Fitting a nanobody to the helices of a HEAT repeat protein

A surface that mixes oily side chains with charged ones poses a chemical problem: a binder has to cover the former without cutting the latter off from water or a partner. The site here, on the helices of a HEAT repeat protein from Cyanophyceae, was such a surface. Nothing was measured in a lab: the structures were computed, and each effect was judged from the predicted interface.

The target: MNEIEIRGHLQSDDPQRRMRGLTALRDYEPEVAVPLLTNLVGDPEVLVRSFVAMGLGRKRSQSGFEALVTMLGDGDANIRAEAASSLALYGEASVPYLRRLFREDVGWLSRHGIIASLMEMSYPDVLLELCKQGLSDRNLLVRETALDGLGSLANTIESDRALELLLPQVDSPQWQLRSRVAHALRHFSDERAEAALEQLRHDRDHRVVATLLDAAF

The starting nanobody: QVQLQESGGGLVQPGGSLRLSCAASGGSYHSRSDSWVRQAPGEGREWVSSILTSGGFTFYADSVKGRFTIARDNVKNTLYLLMDSLKSDDTAVYYCAKSRFFADDGEFDHWGQGTQVTVSS

Computed backbone of the complex, before any changes:
Amino acid sequence: MNEIEIRGHLQSDDPQRRMRGLTALRDYEPEVAVPLLTNLVGDPEVLVRSFVAMGLGRKRSQSGFEALVTMLGDGDANIRAEAASSLALYGEASVPYLRRLFREDVGWLSRHGIIASLMEMSYPDVLLELCKQGLSDRNLLVRETALDGLGSLANTIESDRALELLLPQVDSPQWQLRSRVAHALRHFSDERAEAALEQLRHDRDHRVVATLLDAAF
Amino acid sequence: QVQLQESGGGLVQPGGSLRLSCAASGGSYHSRSDSWVRQAPGEGREWVSSILTSGGFTFYADSVKGRFTIARDNVKNTLYLLMDSLKSDDTAVYYCAKSRFFADDGEFDHWGQGTQVTVSS
């Protein structure tokens, strides 16, 4: 699809045509793609705005960064989470915005997404900080993601701190958290982790024990 | 690293139905889209369908729209492809894949082993 056809799609009243135009921008340089993406940051369709946020993560530029920062204030929680995930791809410059959003967003989805994005990046001190906060989150999925994040720190300078935060969760009353901590502990080469895994192998809840059997891979 | 394993493939007659499953193990990976991609013998990989992790929005290639349904069970961490009205052109190895971006095969970070679907009369 050439640039003229893309512009026509982006001006359509049909959201599906607008999304096809945005997808086609993946083949274009940021100088072409970013202005066209940023024109749609205010699109009435949530899904179109989601494509805009993802596109700005792929086609990085200073103006794209600024547009994503604006989208962190979107009324829809899916868009705030998507914008945060794309902003994370810009690296260290995004960190103050991600920390602020994690602390302030009433929606759990962005907090989950921020931890998950940092797991794919190289900022172990920031990830540890947010996982520590996430362990006491109201939302179970955020707590589970925090345990996953701590597991991902096993081969980093934060390994000992991450393990210290994981070990108490072996005794969590919630089987979901005990299952996640079992998964996370397998990343560590430490006698404390081995002892904790042996305890979880004999867990009262069969779903926790099953996690250890399935994780043989 | 996360490992992906597909299942549910097989031999089916034209017009038949199958359900493919993709199970994730070996660690967590936060994808922003989960996808099915297929490869017929001697052909390149063809994107089939995607589901966005945020909001659960679904997308389909024109060749499968209206016949295939992608779904995700977040509790079991399992991706599904429900295939109806199968045609001989649907014969391929089907892969699940995870990406940090929408549906671009150049950005798939993790791939499964594949499951064979064969549609023949």

Numbering ran sequentially along each chain, without an antibody scheme. Each candidate was made from the working design, the best one so far.

1. Y29N, G55N and F57Y together gave a predicted loss. In the binder's CDR2, the Gly55 backbone had hydrogen-bonded to target Asn78 and Phe57 had rested on target Leu47, while Tyr29 in CDR1 only grazed target Glu120. The candidate could not be placed reliably, and no single swap could be blamed.

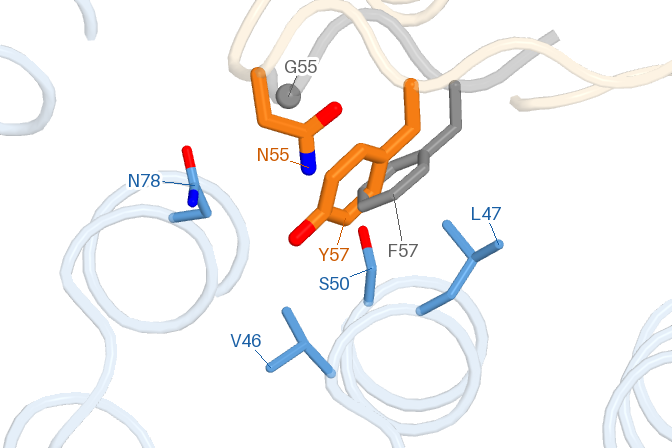
F57Y and G55N near target Val46, Leu47 and Asn78, with old side chains gray, new ones orange and target residues blue. Each close-up shows one of several predicted models, with close polar atoms joined by dashes; only those that persist from model to model count as bonds in the text.

2. R32G, in CDR1, came out behind in the prediction. Binder Arg32 had lain against target Met54 and Ser85, forming a salt bridge with Glu82 and a hydrogen bond to Ser86. Glycine offers neither a long stem nor a charged tip, which probably explains why no convincing complex emerged.

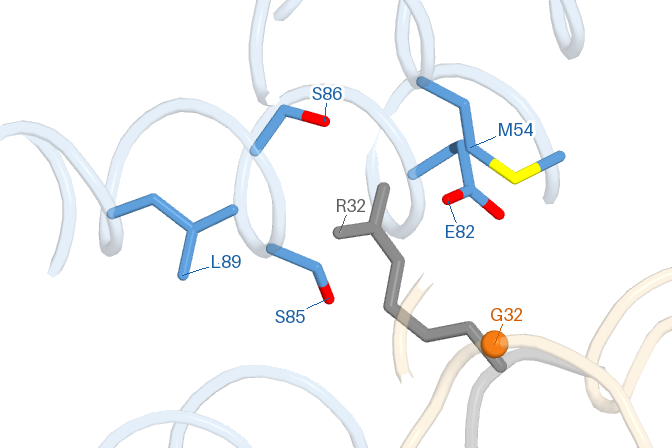
R32G overlaid on the earlier pose, among target Met54, Glu82, Ser85 and Ser86.

3. With S28Y, the modelled interface improved. This CDR1 position gave up a hydrogen bond to target Asp148 and settled against Ala116 and Met119, a nonpolar patch that plausibly suited a ring. Binder His30 also gained contact with target Ser117, and binder Arg100 met target Leu89 and paired with Glu120, although binder Asp104 lost its salt bridge to target Arg26. The swap was kept.

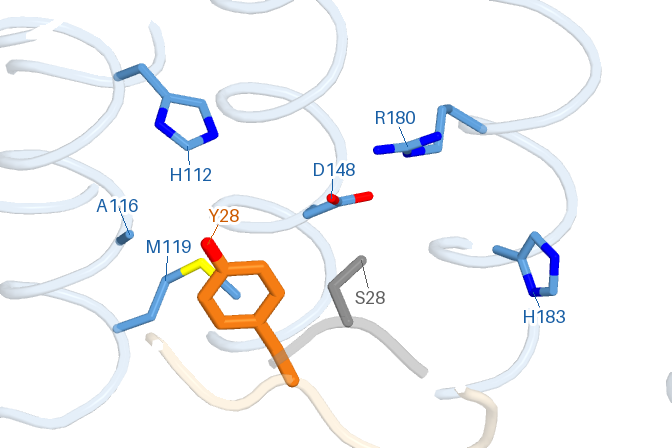
S28Y with target Ala116, Met119 and Asp148.

4. Combining Y28H, R100Y and F101H brought a large predicted loss. The swaps replaced the binder's new tyrosine, removed the CDR3 charge that paired with target Glu120, and put a more polar ring where binder Phe101 had touched target Gly57, Arg58 and Leu89. Without a dependable pose, their effects could not be separated.

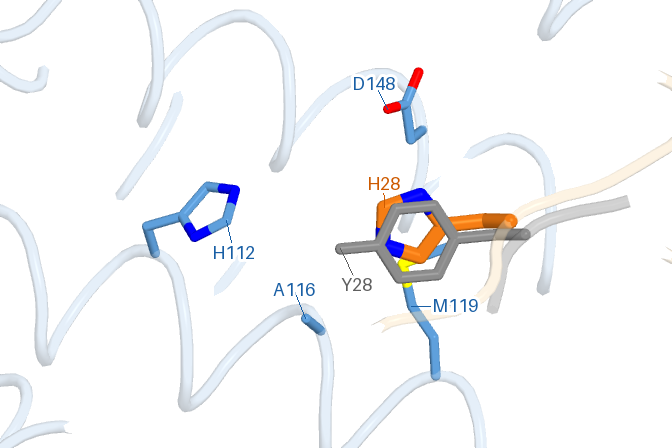
Y28H overlaid on the earlier pose, near target Ala116 and Met119.

5. Y28L alone fell far behind in the prediction. Leucine might seem a natural partner for target Ala116 and Met119, yet the binder no longer had a clear placement. Greasiness was apparently insufficient, and the flat shape or polar end of tyrosine may have mattered.

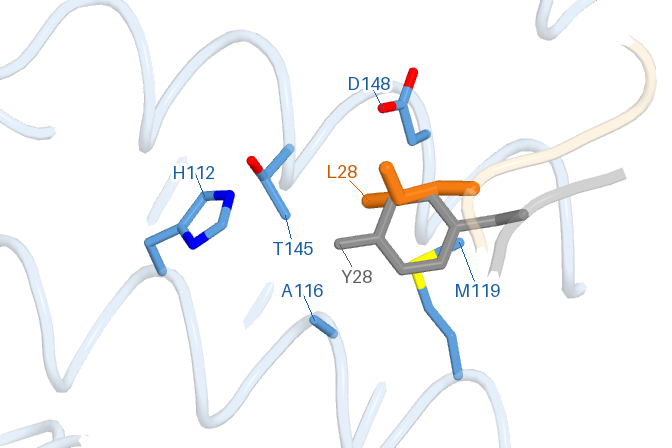
Y28L overlaid on the earlier pose, beside target Ala116 and Met119.

6. Y28R was expected to reduce affinity. The arginine left target Ala116 and Met119 and sat near target Arg180, where like charges probably repelled. Binder His30 also lost its hydrogen bonds to target Ser85 and Glu120, and a restored salt bridge from binder Asp104 to target Arg26 did not compensate.

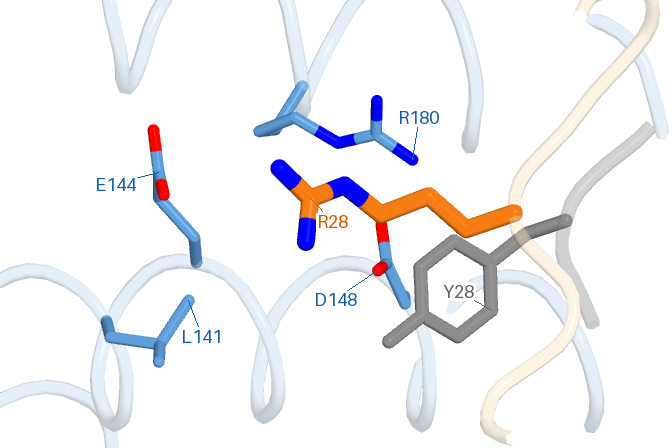
Y28R near target Glu144, Asp148 and Arg180, with the old binder overlaid on the new pose.

7. F57W produced a predicted gain. Binder Phe57 had been lying against target Val46 and Leu47, and tryptophan held both while extending to Asn78. The broader ring presumably covered this largely nonpolar spot more fully, and it joined the working design.

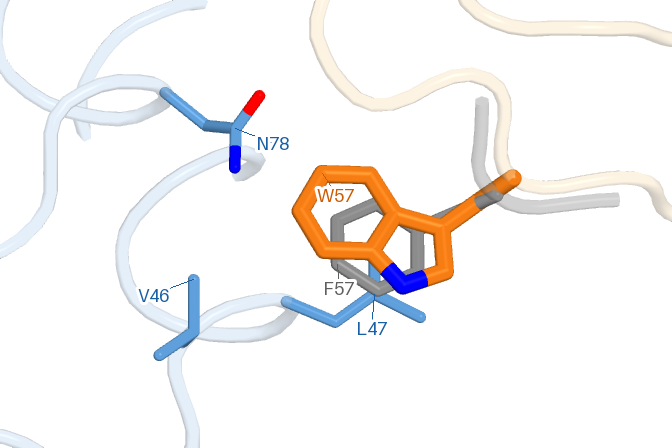
F57W with target Val46, Leu47 and Asn78.

8. Under Y28L, F59N and R100S, the modelled interface deteriorated sharply. No trustworthy pose remained. Y28L had already been costly alone; the other swaps removed a CDR2 ring from target Leu47 and Phe51 and the charge facing target Glu120, but their share of the damage was unknown.

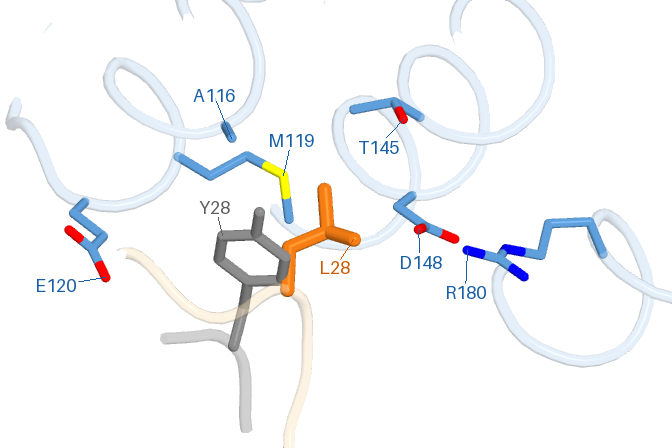
Y28L overlaid on the earlier pose, with target Ala116, Met119 and Glu120.

9. Y29R, R100I and E107H came out far behind in the prediction. Binder Arg100 and Glu107 had formed salt bridges with target Glu120 and Arg58, respectively. Losing both may have outweighed any relief of repulsion between binder Glu107 and target Asp27, though the pose was too uncertain to tell.

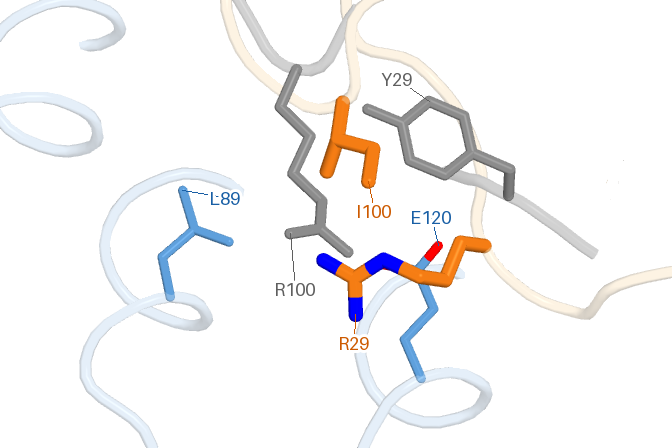
R100I and Y29R overlaid on the earlier pose, near target Leu89 and Glu120.

10. The pair S54I and F102Y was expected to enhance affinity. In CDR2, Ser54 had hydrogen-bonded to the backbone of target Asn78, whereas isoleucine nestled against target Asn78, Ala81, Glu82 and Leu109. In CDR3, Tyr102 retained target Phe51 and Met54 and added Thr23 and Gly55. Wider packing seemed to outweigh a lost salt bridge between binder Asp105 and target Arg26, and both swaps were carried forward.

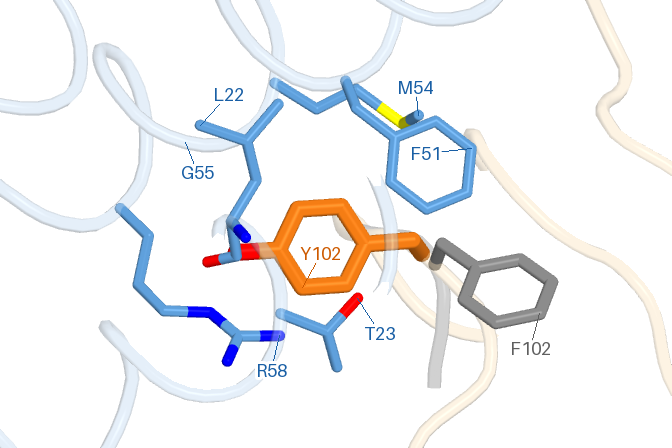
F102Y with target Thr23, Phe51, Met54 and Gly55.

11. Y28H, R100L and F101I came out ahead in the prediction. Binder His28 kept a ring on target Met119, binder Leu100 traded the salt bridge with target Glu120 for packing against Leu89, and binder Ile101 shifted from target Gly57 and Leu89 to Arg26 and Met54 while retaining Arg58. Binder Asp105 and Asp109 gained salt bridges to target Arg26 and Arg58, respectively, although binder Glu107 approached the like charge of target Asp27. CDR3 may have seated better, but the credit belonged to the set, and all three swaps entered the working design.

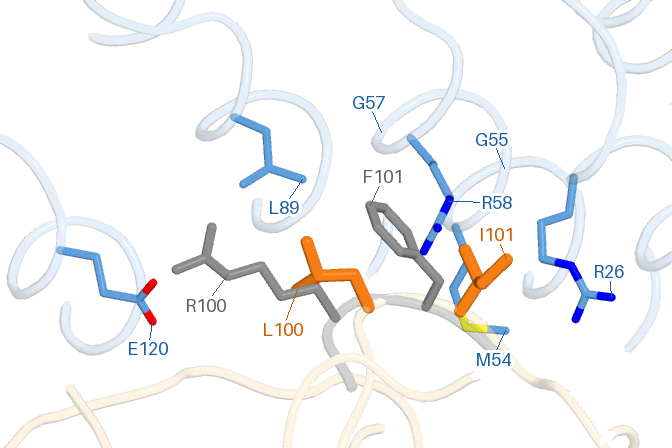
F101I and R100L with target Arg26, Met54, Arg58, Leu89 and Glu120.

12. H28S, a return to the starting residue, caused a large predicted loss. Serine lost touch with target Met119 and merely brushed Glu120, while binder His30 lost its hydrogen bond to target Ser85 and its contact with Ala116. A ring at binder position 28 may therefore have helped to position the rest of CDR1.

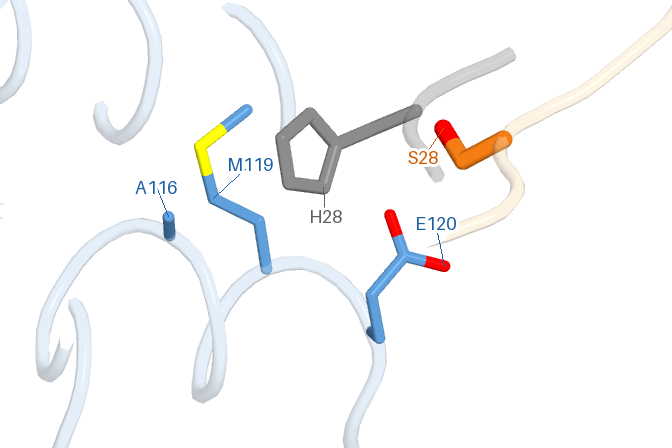
H28S with target Ala116, Met119 and Glu120.

13. With Y102P, the modelled interface deteriorated badly. Binder Tyr102 had leaned on target Phe51. Proline removes that aromatic contact and constrains the backbone, either of which could explain why the binder found no settled position.

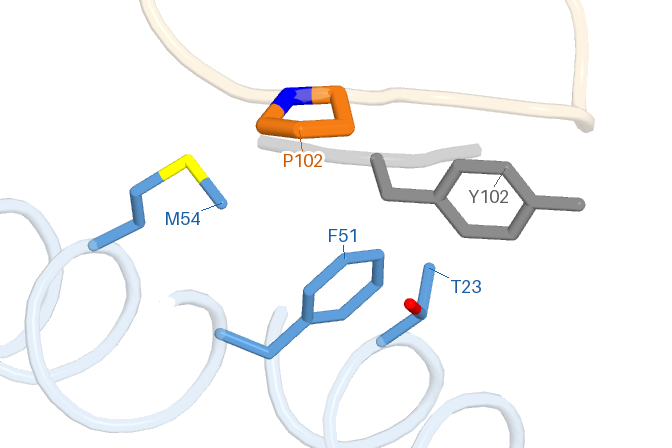
Y102P with target Thr23, Phe51 and Met54.

14. H30Y, L52F and I101F were expected to reduce affinity greatly. Binder Tyr30 preserved the hydrogen bonds to target Ser85 and Glu120, binder Phe52 touched target Phe51 as well as Met54, and binder Phe101 returned to target Gly57 and Leu89. Those contacts did little to explain the drop. Elsewhere, binder Asp109 lost its salt bridge to target Arg58, and the binder's framework Val75 lost a backbone hydrogen bond to target Arg180.

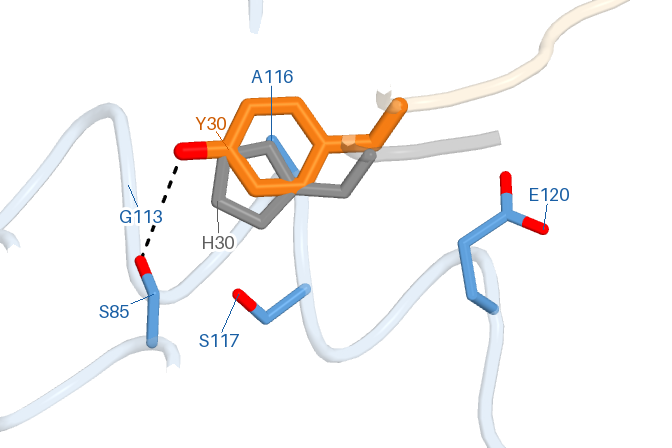
H30Y with target Ser85, Ala116, Ser117 and Glu120.

15. I54Y with Y102F left the prediction essentially level. Binder Tyr54 added contact with target Leu109 and a hydrogen bond to His112, and binder Phe102 stayed on target Phe51, but binder Trp57 slipped off target Asn78. The new contacts brought no net benefit, so the working design stood.

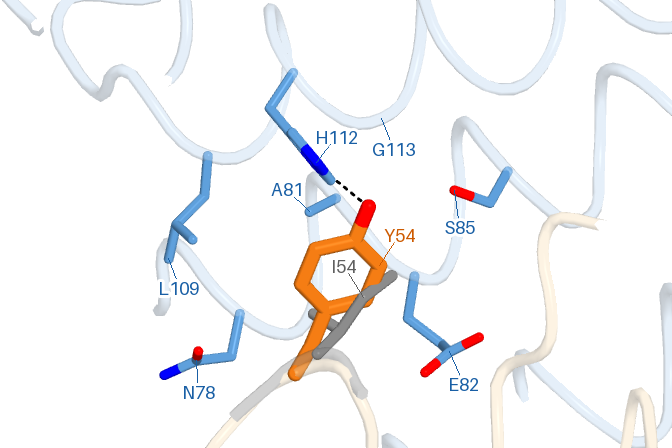
I54Y with target Asn78, Ala81, Glu82, Leu109 and His112.

16. Y29F, I101F and Y102F made no appreciable predicted difference and were not kept. Binder position 29 still only skimmed target Glu120, Phe101 of the binder spread across target Met54, Gly57, Arg58 and Leu89, and its Phe102 held target Phe51. Binder Asp109 again lost its salt bridge, suggesting that neither this loss nor I101F alone explained candidate 14.

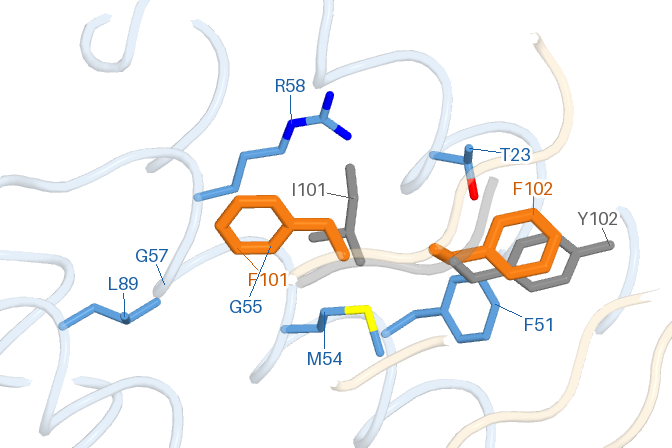
I101F and Y102F with target Phe51, Met54, Arg58 and Leu89.

17. R32Y led to a large predicted loss. Tyrosine offered bulk but could not reproduce the salt bridge from binder Arg32 to target Glu82, and no reliable pose was found. Taken with the glycine result, this pointed to a need for arginine's charge and flexible reach.

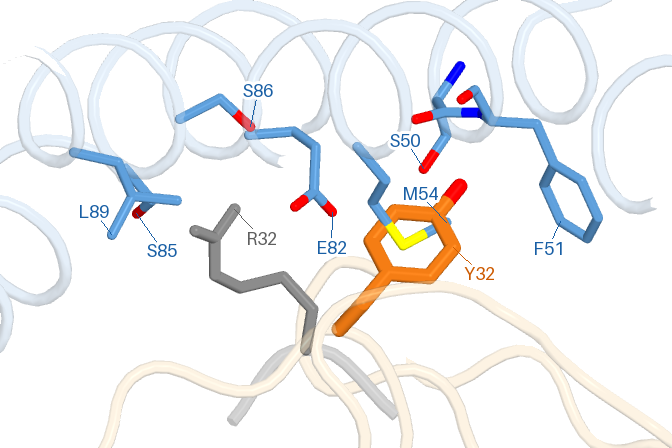
R32Y overlaid on the earlier pose, among target Met54, Glu82, Ser85 and Ser86.

18. W57P landed far behind in the prediction. Binder Trp57 had covered target Val46, Leu47 and Asn78, and without it the placement became uncertain. Proline was probably too small for that surface and may also have distorted CDR2.

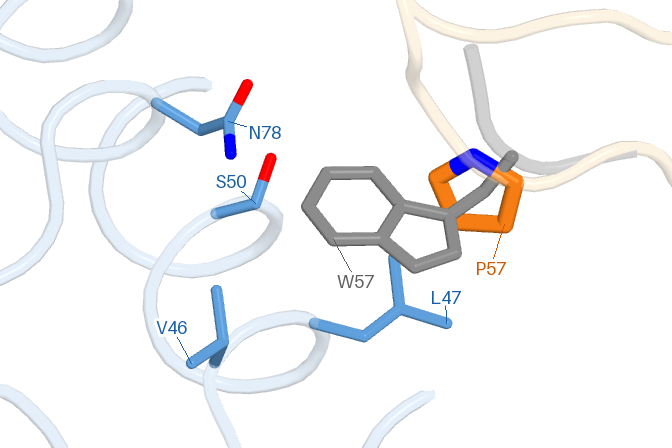
W57P overlaid on the earlier pose, near target Val46, Leu47 and Asn78.

The best design overall was candidate 11, carrying S28H, S54I, F57W, R100L, F101I and F102Y relative to the start. It finished far ahead of the starting nanobody in the prediction, with a confidently modelled interface.

Its sequence: QVQLQESGGGLVQPGGSLRLSCAASGGHYHSRSDSWVRQAPGEGREWVSSILTIGGWTFYADSVKGRFTIARDNVKNTLYLLMDSLKSDDTAVYYCAKSLIYADDGEFDHWGQGTQVTVSS

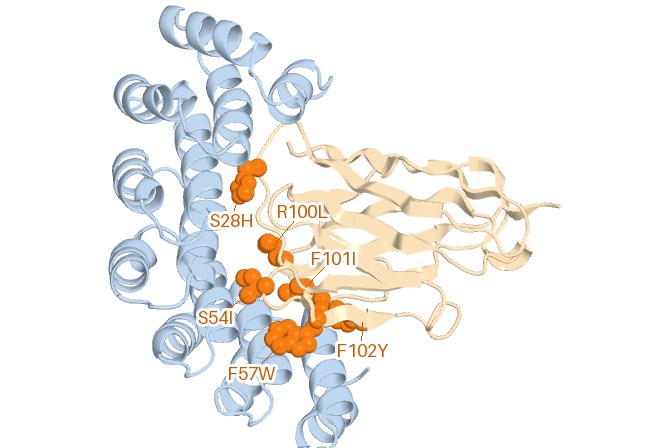
The final complex, with the target pale blue, the binder pale orange and the changed side chains as orange spheres.

For this target, the predictions favored a CDR1 with arginine at 32, facing target Glu82 and Ser86, and a tyrosine or histidine ring at 28, against target Met119. Binder His30 supplied hydrogen bonds but was never varied alone. In CDR2, they favored tryptophan at 57 over target Val46 and Leu47, accompanied by the binder's nonpolar Leu52 and Phe59 and by isoleucine or tyrosine at 54.

In CDR3, the favored designs had leucine at 100, isoleucine or phenylalanine at 101, an aromatic ring at 102 for target Phe51, and acidic residues near target Arg26 and Arg58. The predictions argued against serine, leucine or arginine at binder position 28, glycine or tyrosine at 32, and proline at 57 or 102.